Designing a nanobody against a DUF2283 domain protein

The surface this nanobody covers is built mostly from beta strands, where leucine, isoleucine and valine side chains lie among glutamates. It belongs to a DUF2283 domain-containing protein from Leptospiraceae. Every structure and outcome described here is computed, and none is measured.

Target sequence: MNQAEKFKKTLERYIDYRGIDIILHLKNGTVIELDKNRRLNGDIVIKNGKTGIVAEIEISEIQKAEFFAA

Starting nanobody: QVQLVESGGGLVRPGGSLRLSCAASGSDSPINIMGWYRQAPGKQRELVARIFNGGTTNYADSVKGRFTISRDNAKNAVYLQMNSLKPEDTAVYYCNAKLYSSEIENYWGQGTQVTVSS

A model of the two together, with the target as the first chain:
Amino acid sequence: MNQAEKFKKTLERYIDYRGIDIILHLKNGTVIELDKNRRLNGDIVIKNGKTGIVAEIEISEIQKAEFFAA
Amino acid sequence: QVQLVESGGGLVRPGGSLRLSCAASGSDSPINIMGWYRQAPGKQRELVARIFNGGTTNYADSVKGRFTISRDNAKNAVYLQMNSLKPEDTAVYYCNAKLYSSEIENYWGQGTQVTVSS
Repeated sequence: MNQAEKFKKTLERYIDYRGIDIILHLKNGTVIELDKNRRLNGDIVIKNGKTGIVAEIEISEIQKAEFFAA
Repeated sequence: QVQLVESGGGLVRPGGSLRLSCAASGSDSPINIMGWYRQAPGKQRELVARIFNGGTTNYADSVKGRFTISRDNAKNAVYLQMNSLKPEDTAVYYCNAKLYSSEIENYWGQGTQVTVSS
């Protein structure tokens, strides 16, 4: 399994994990904070808000993900 | 703020083709998703096709194989090639752009009419 596949699998595990927050750092410098209202759909990370989807991020655009206890 | 200018709508016979163009201006931030929605009279606005900065695409089932979305990131432009047009494709087509921000800002064009009729 190459590094890209390992990154995606790790992100999949933590996206579904409760009790943590996630900070995504994108290749273009954008920072997206994910609370518990998140999902992975294929290769797209989804951030939900109260009224629907508020962000959709291609996994390939993510430089790094940081995980924090919530 | 982001301004979206659409072009390319028109009247065409069934089986014909049209190409929609949309250019975004005024954005200081990268545009994550650009796409096309359509609304026929008496119906809700529906997604037709969208494309992410990295090239991921999504299409409505009703247009797969007939429509192709593409994007020029250097120009902040999105295009919809519509082939094999059917009367049911008749609608106002709206360009849409979404930024990356944690508060999704959603920008809409004013729409361009596409009419497919014998």

Numbering runs sequentially along each chain and follows no antibody scheme. Swaps are always in the binder, whose three binding loops are CDR1, CDR2 and CDR3. Each variant is made from and compared with the template, the best design so far.

What happens with Pro30Leu/Gly54Asn/Ile104Leu? Pro30 in CDR1 grazes the target's Asn28, the backbone of Gly54 in CDR2 hydrogen-bonds to the target's Glu58, and Ile104 in CDR3 has no lasting contact. Predicted affinity falls, and the variant finds no reliable pose. Replacing proline or glycine can reshape a loop, but no single swap can be blamed.

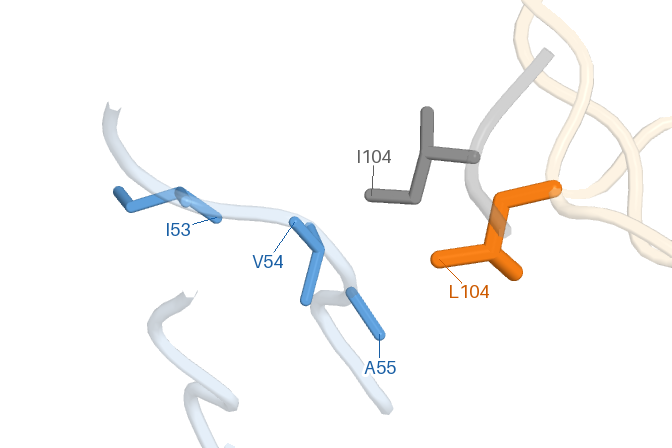
Ile104Leu overlaid on the template's pose near target Ile53, Val54 and Ala55, with the old side chain gray, the new one orange and target residues blue. Dashes in these pictures mark polar contacts in a single prediction; the text goes by what most predictions agree on, which may be fewer bonds.

Does Gly55Asn make a difference, at a CDR2 position that only brushes the target's Glu58? The variant scores level with the template, which stays. Asparagine is just as distant a partner for Glu58, so its amide seems to add little.

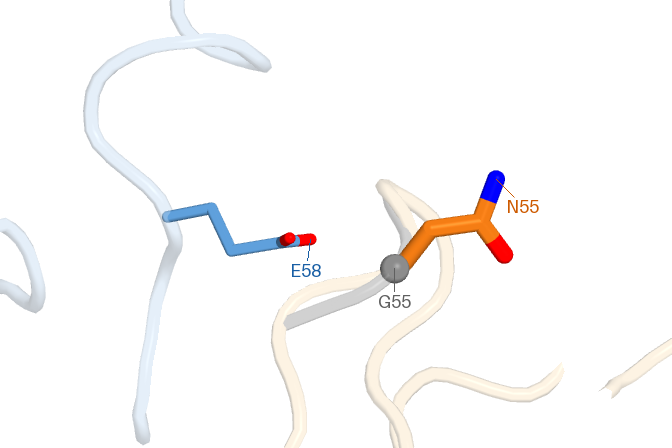
Gly55Asn beside target Glu58.

How does Asn53His fare, given that this CDR2 asparagine hydrogen-bonds to the target's Glu61? The modelled interface improves, and the variant becomes the template. Histidine keeps the bond. Its ring may present a donor to the carboxylate more favorably, though the contacts alone do not explain the gain.

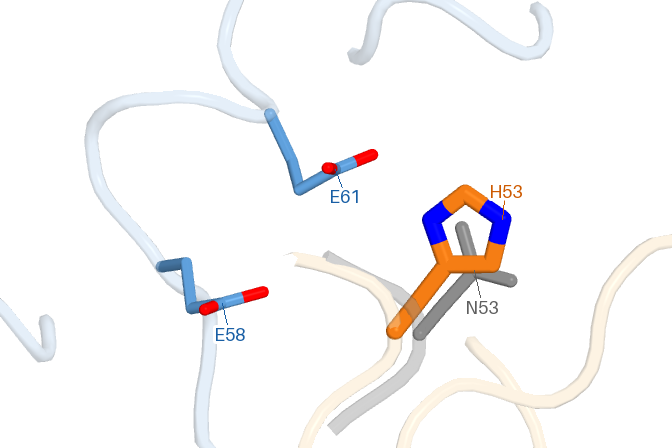
Asn53His with target Glu58 and Glu61.

What about Tyr100Glu in CDR3? The tyrosine lies against the target's Leu26, Thr30 and Ile57 and hydrogen-bonds to its Glu61. Predicted affinity falls sharply, with no dependable pose. Glutamate probably covers this largely nonpolar patch poorly while bringing a negative charge near Glu61.

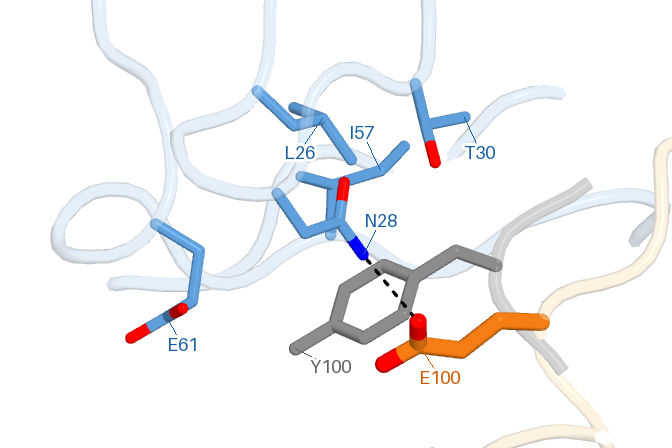
Tyr100Glu with target Leu26, Thr30, Ile57 and Glu61.

Where does Tyr100Trp/Ser102Lys/Ile104Leu lead? Tyr100 has the same partners, Ser102 skims the target's Ile32, Lys47 and Val54, and Ile104 now rests on Val54. The combination is expected to help, and all three swaps enter the template. Trp100 lies against Leu26 and Glu61, Leu104 stays on Val54, and Lys102 has no stable partner. The binder's His53 also settles against Glu61. A broader ring at 100 may contribute, but the credit cannot be divided.

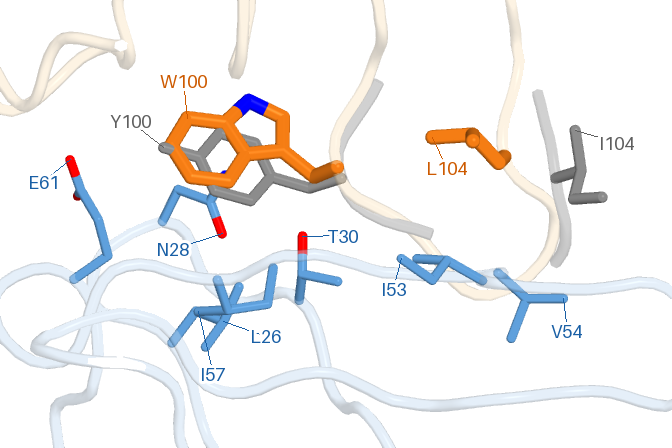
Tyr100Trp and Ile104Leu with target Leu26, Val54 and Glu61.

What follows from Ile33Leu/Arg50Ile/Trp100Tyr? Ile33 in CDR1 grazes the target's Glu56, Arg50 in CDR2 forms a salt bridge with that glutamate, and Trp100 contacts Leu26 and Glu61. The variant scores far below the template and has no trustworthy pose. Since tyrosine worked at 100 earlier, the lost salt bridge is a reasonable suspect, though it is not tested alone.

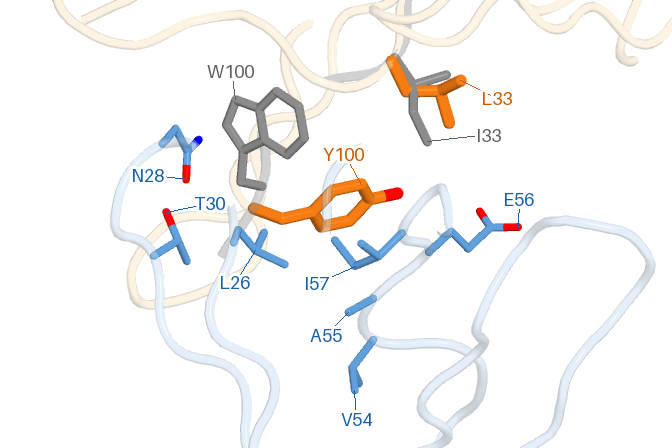
Trp100Tyr and Ile33Leu overlaid on the template's pose near target Leu26, Thr30 and Glu56.

How does the target receive Phe52Lys/Trp100His? Phe52 in CDR2 spans its Ile44, Glu56 and Glu58, while Trp100 covers Leu26 and Glu61. The modelled interface deteriorates severely, leaving the binder's placement uncertain. Lysine might seem to suit two glutamates, but both swaps trade a large hydrophobic ring for something more polar, probably at the cost of packing.

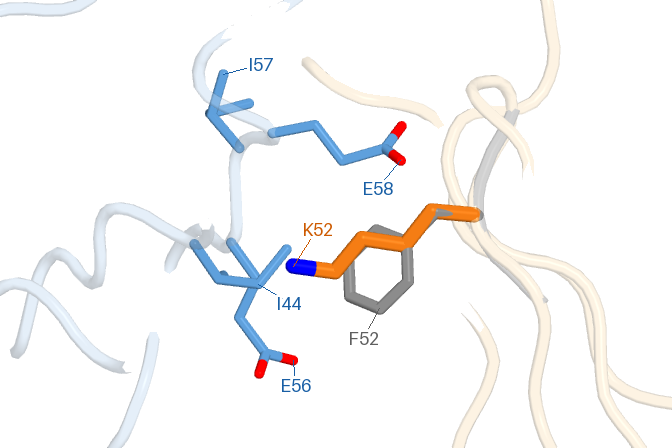
Phe52Lys overlaid on the template's pose near target Ile44, Glu56 and Glu58.

What does Thr56Lys/Trp100Asp do? Thr56 in CDR2 sits against the target's Ile44 and Glu58, bonding to the latter through both backbone and side chain, and Trp100 still contacts Leu26 and Glu61. The pair is expected to hurt badly, and no credible pose emerges. Aspartate resembles the glutamate already tried at 100 and could explain the loss, so the effect of Lys56 remains unknown.

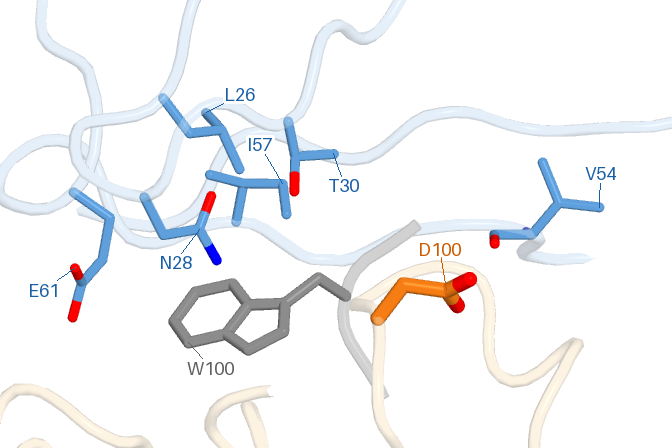
Trp100Asp overlaid on the template's pose near target Leu26, Ile57 and Glu61.

What of Phe52Ile alone, replacing the ring that lies across the target's Ile44, Glu56 and Glu58? Predicted affinity falls steeply, and the pose becomes unreliable. Hydrophobicity is evidently not enough. A flat ring probably covers these three residues in a way that neither branched isoleucine nor flexible lysine can.

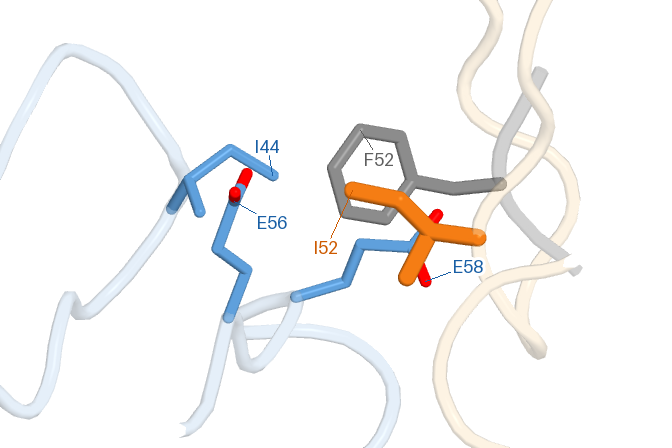
Phe52Ile with target Ile44, Glu56 and Glu58.

Does Lys102Ser/Asn106Asp matter, when neither CDR3 residue keeps steady contact with the target? The variant scores above the template and replaces it. The restored Ser102 brushes the target's Val54, Asp106 has no regular partner, and the binder's Leu104 loses its packing on Val54. These contacts do not account for the gain.

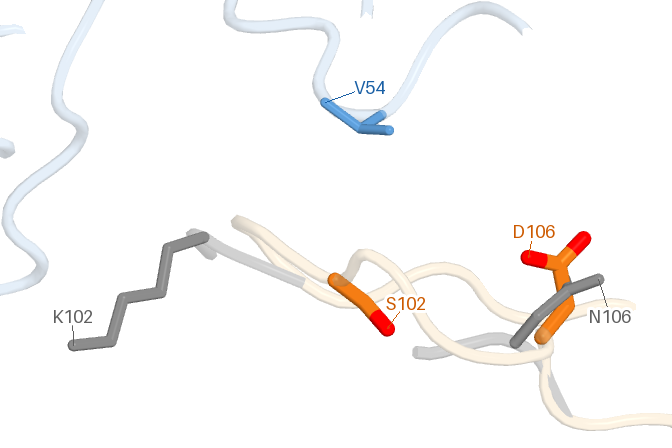
Lys102Ser and Asn106Asp near target Val54, with the old binder overlaid on the new pose.

What comes of Gly54Asp, where the glycine backbone bonds to the target's Glu58? This swap is expected to hurt greatly, and it yields no convincing pose. With the earlier asparagine variant, it suggests that the turn needs glycine's small size or flexibility. A negative charge near Glu58 may add to the penalty.

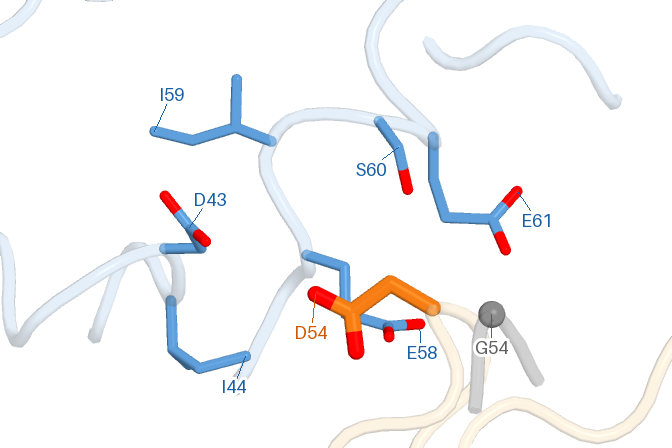
Gly54Asp overlaid on the template's pose near target Asp43, Glu58 and Glu61.

And Gly55Tyr next door, where the backbone in this template also bonds to the target's Glu58? Predicted affinity is essentially unchanged, and the template is kept. Tyrosine makes only glancing contact with Glu58. As with asparagine, the side chain seems to find room but little to do.

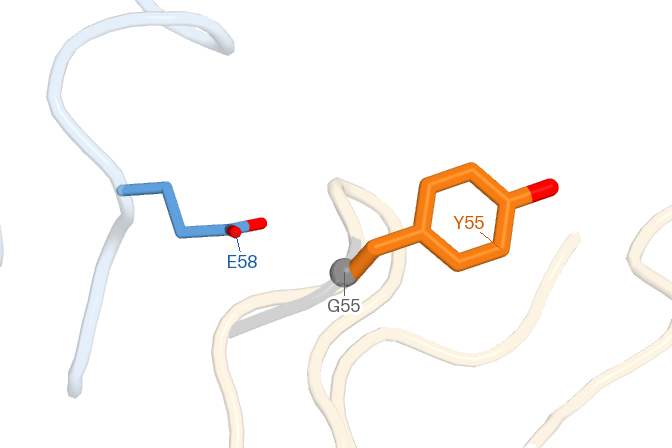
Gly55Tyr beside target Glu58.

How does His53Arg/Thr56Ser/Ser102Tyr turn out? His53 bonds to and rests against the target's Glu61, Thr56 engages Ile44 and Glu58, and Ser102 grazes Val54. The modelled interface deteriorates drastically, and the pose is in doubt. Serine lacks threonine's methyl group for packing, and the other two swaps add bulk, so any of the three could be responsible.

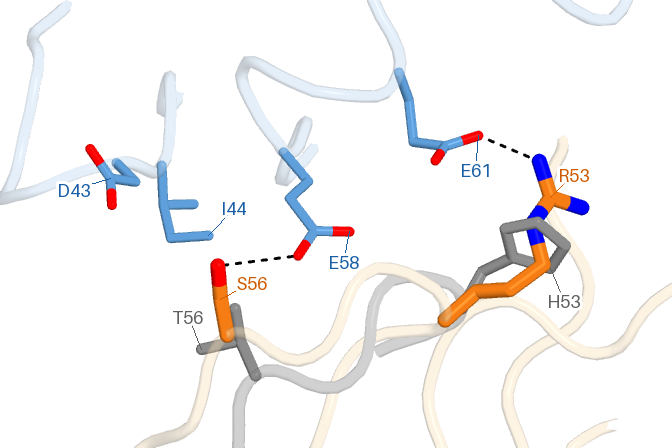
Thr56Ser and His53Arg with target Ile44, Glu58 and Glu61.

What is the effect of His53Arg/Trp100Tyr, which replaces two rings touching the target's Glu61, one of them also on Leu26? The variant scores far below the template. Arg53 only skims Glu58 and Glu61, Tyr100 lies on Leu26 and Ile57, and the binder's Pro30 moves against the target's Asn28. Both close contacts with Glu61 are gone, which suggests that an opposite charge is no substitute for fit.

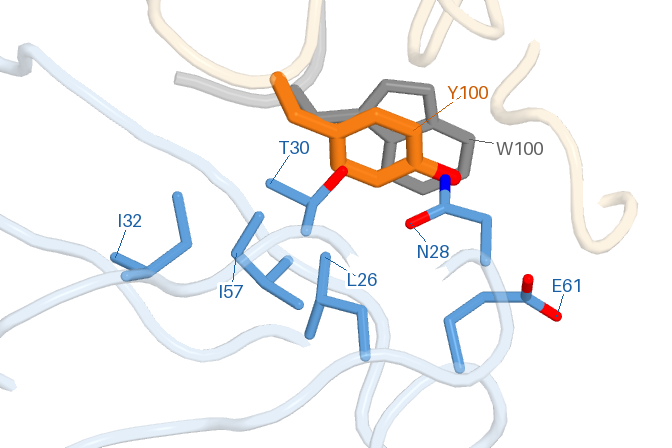
Trp100Tyr with target Leu26, Asn28, Ile57 and Glu61.

What about Ile33Leu/Ser102Pro, at positions that lightly touch the target's Glu56 and Val54, respectively? Predicted affinity falls a long way. Leu33 still grazes Glu56, and Pro102 brushes Ile32, Val54 and Ala55. The contacts explain little, but proline might constrain CDR3, or leucine might disturb the binder's own packing.

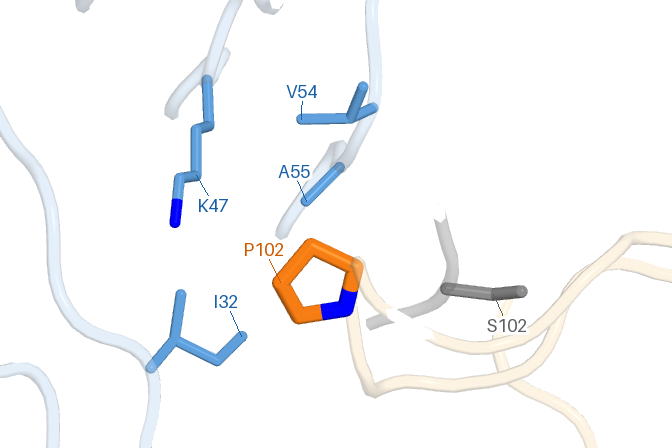
Ser102Pro with target Ile32, Lys47, Val54 and Ala55.

How does Trp100Phe change the ring's hold on the target's Leu26 and Glu61? The modelled interface improves, and this variant becomes the template. Phe100 keeps both partners and adds Thr30. The binder's Ser102 now rests on the target's Ile32 and hydrogen-bonds to Lys47 and the backbone of Glu33. The smaller ring may let CDR3 settle closer.

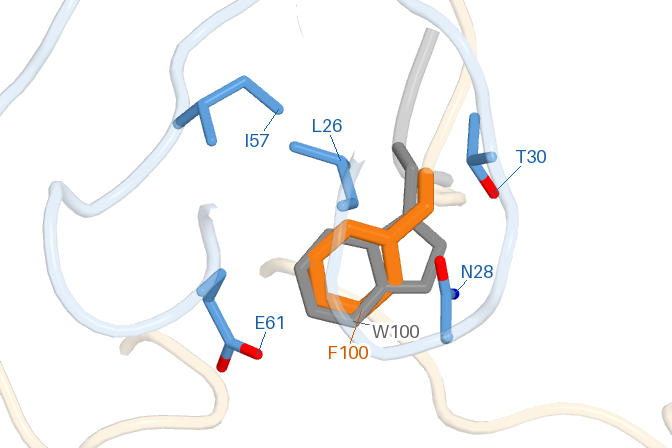
Trp100Phe with target Leu26, Thr30 and Glu61.

What happens with Arg50His/Phe100His/Ser102Met? Arg50 pairs with the target's Glu56, Phe100 covers Leu26, Thr30 and Glu61, and Ser102 engages Ile32, Glu33 and Lys47. These swaps are expected to hurt severely, and no reliable pose remains. A salt bridge, a nonpolar ring and a bonding hydroxyl are all replaced at once, so their shares are unknown.

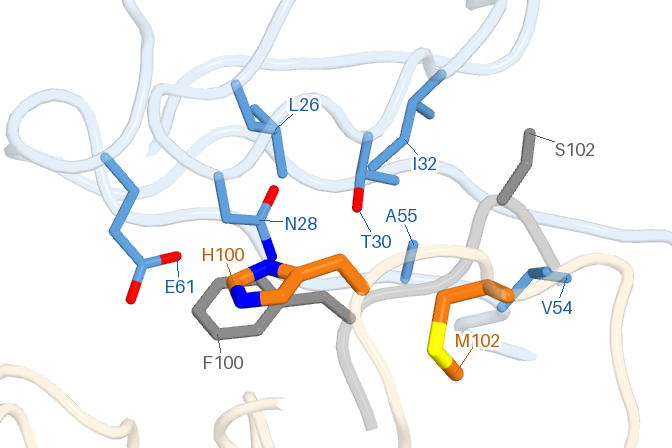
Ser102Met and Phe100His with target Leu26, Thr30, Ile32 and Glu61.

Where does His53Asn/Lys98Glu/Phe100Tyr leave the design? His53 holds the target's Glu61, Lys98 in CDR3 has no steady partner, and Phe100 lies on Leu26, Thr30 and Glu61. Predicted affinity falls heavily. Asn53 merely brushes Glu58 and Glu61, Tyr100 rests on Leu26 and Thr30 and bonds to Glu61, and Glu98 sits close to the target's Glu56. Repulsion between those two glutamates plausibly compounds the weaker contact at 53.

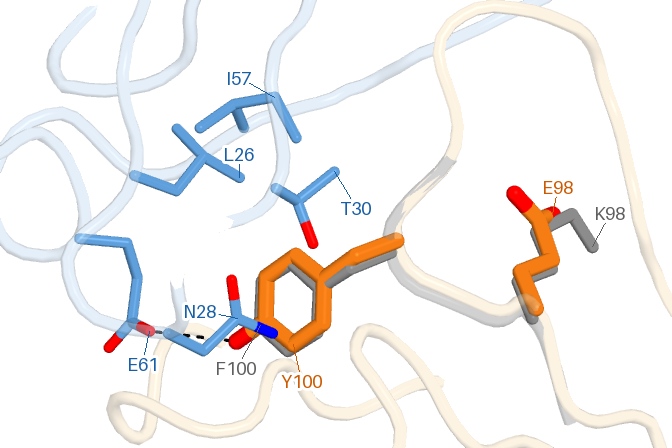
Phe100Tyr and Lys98Glu with target Leu26, Thr30 and Glu61.

What does Phe100Ala/Leu104Tyr bring? Phe100 has the same three partners, while Leu104 is back against the target's Val54, with a hydrogen bond between their backbones. The variant scores far below the template, with no dependable pose. Alanine probably leaves the Leu26 patch uncovered, and tyrosine may crowd Val54.

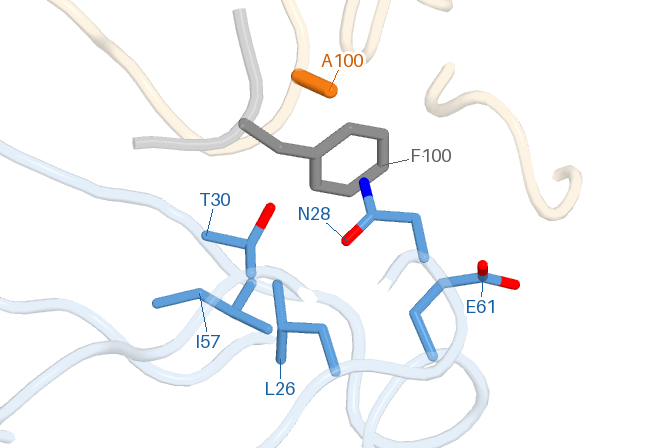
Phe100Ala with target Leu26, Thr30 and Glu61.

The best design overall is the template produced by Trp100Phe, which differs from the start by Asn53His/Tyr100Phe/Ile104Leu/Asn106Asp. It scores far above the starting nanobody, and its interface is predicted with confidence.

Final sequence: QVQLVESGGGLVRPGGSLRLSCAASGSDSPINIMGWYRQAPGKQRELVARIFHGGTTNYADSVKGRFTISRDNAKNAVYLQMNSLKPEDTAVYYCNAKLFSSELEDYWGQGTQVTVSS

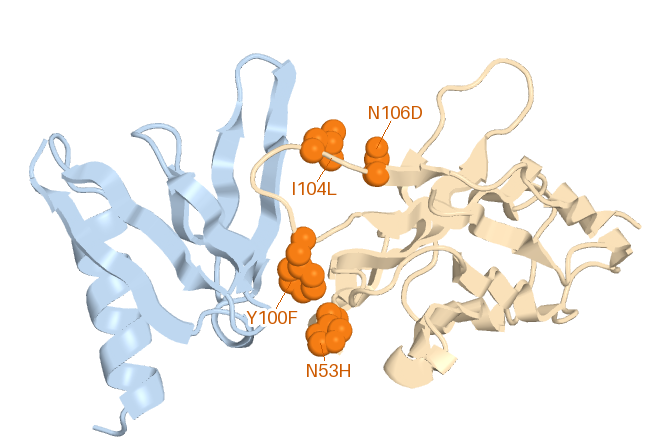
The final complex, with the target pale blue, the binder pale orange and side chains that differ from the start as orange spheres.

Against this target, the predictions favor two aromatic anchors on the binder: Phe52 across the target's Ile44, Glu56 and Glu58, and a large ring at 100, best of all phenylalanine, over Leu26, Thr30 and Glu61. Around them, they favor well-placed partners for the target's glutamates. Arg50 pairs with Glu56, whose backbone bonds to the binder's Asn32, while His53 meets Glu61, and Gly54 and Thr56 hold Glu58. In CDR3, a small polar Ser102 reaches Ile32, Glu33 and Lys47, and aliphatic Leu104 lies along Val54. The support for Arg50, Thr56, Ser102 and Leu104 comes from contacts and combined swaps, so it is less certain. Position 55 tolerates both replacements tried.

The predictions argue against losing either ring and against acidic side chains at 54, 100 and probably 98. They also give no reason to trade a close-fitting residue for lysine or arginine simply because a glutamate is nearby.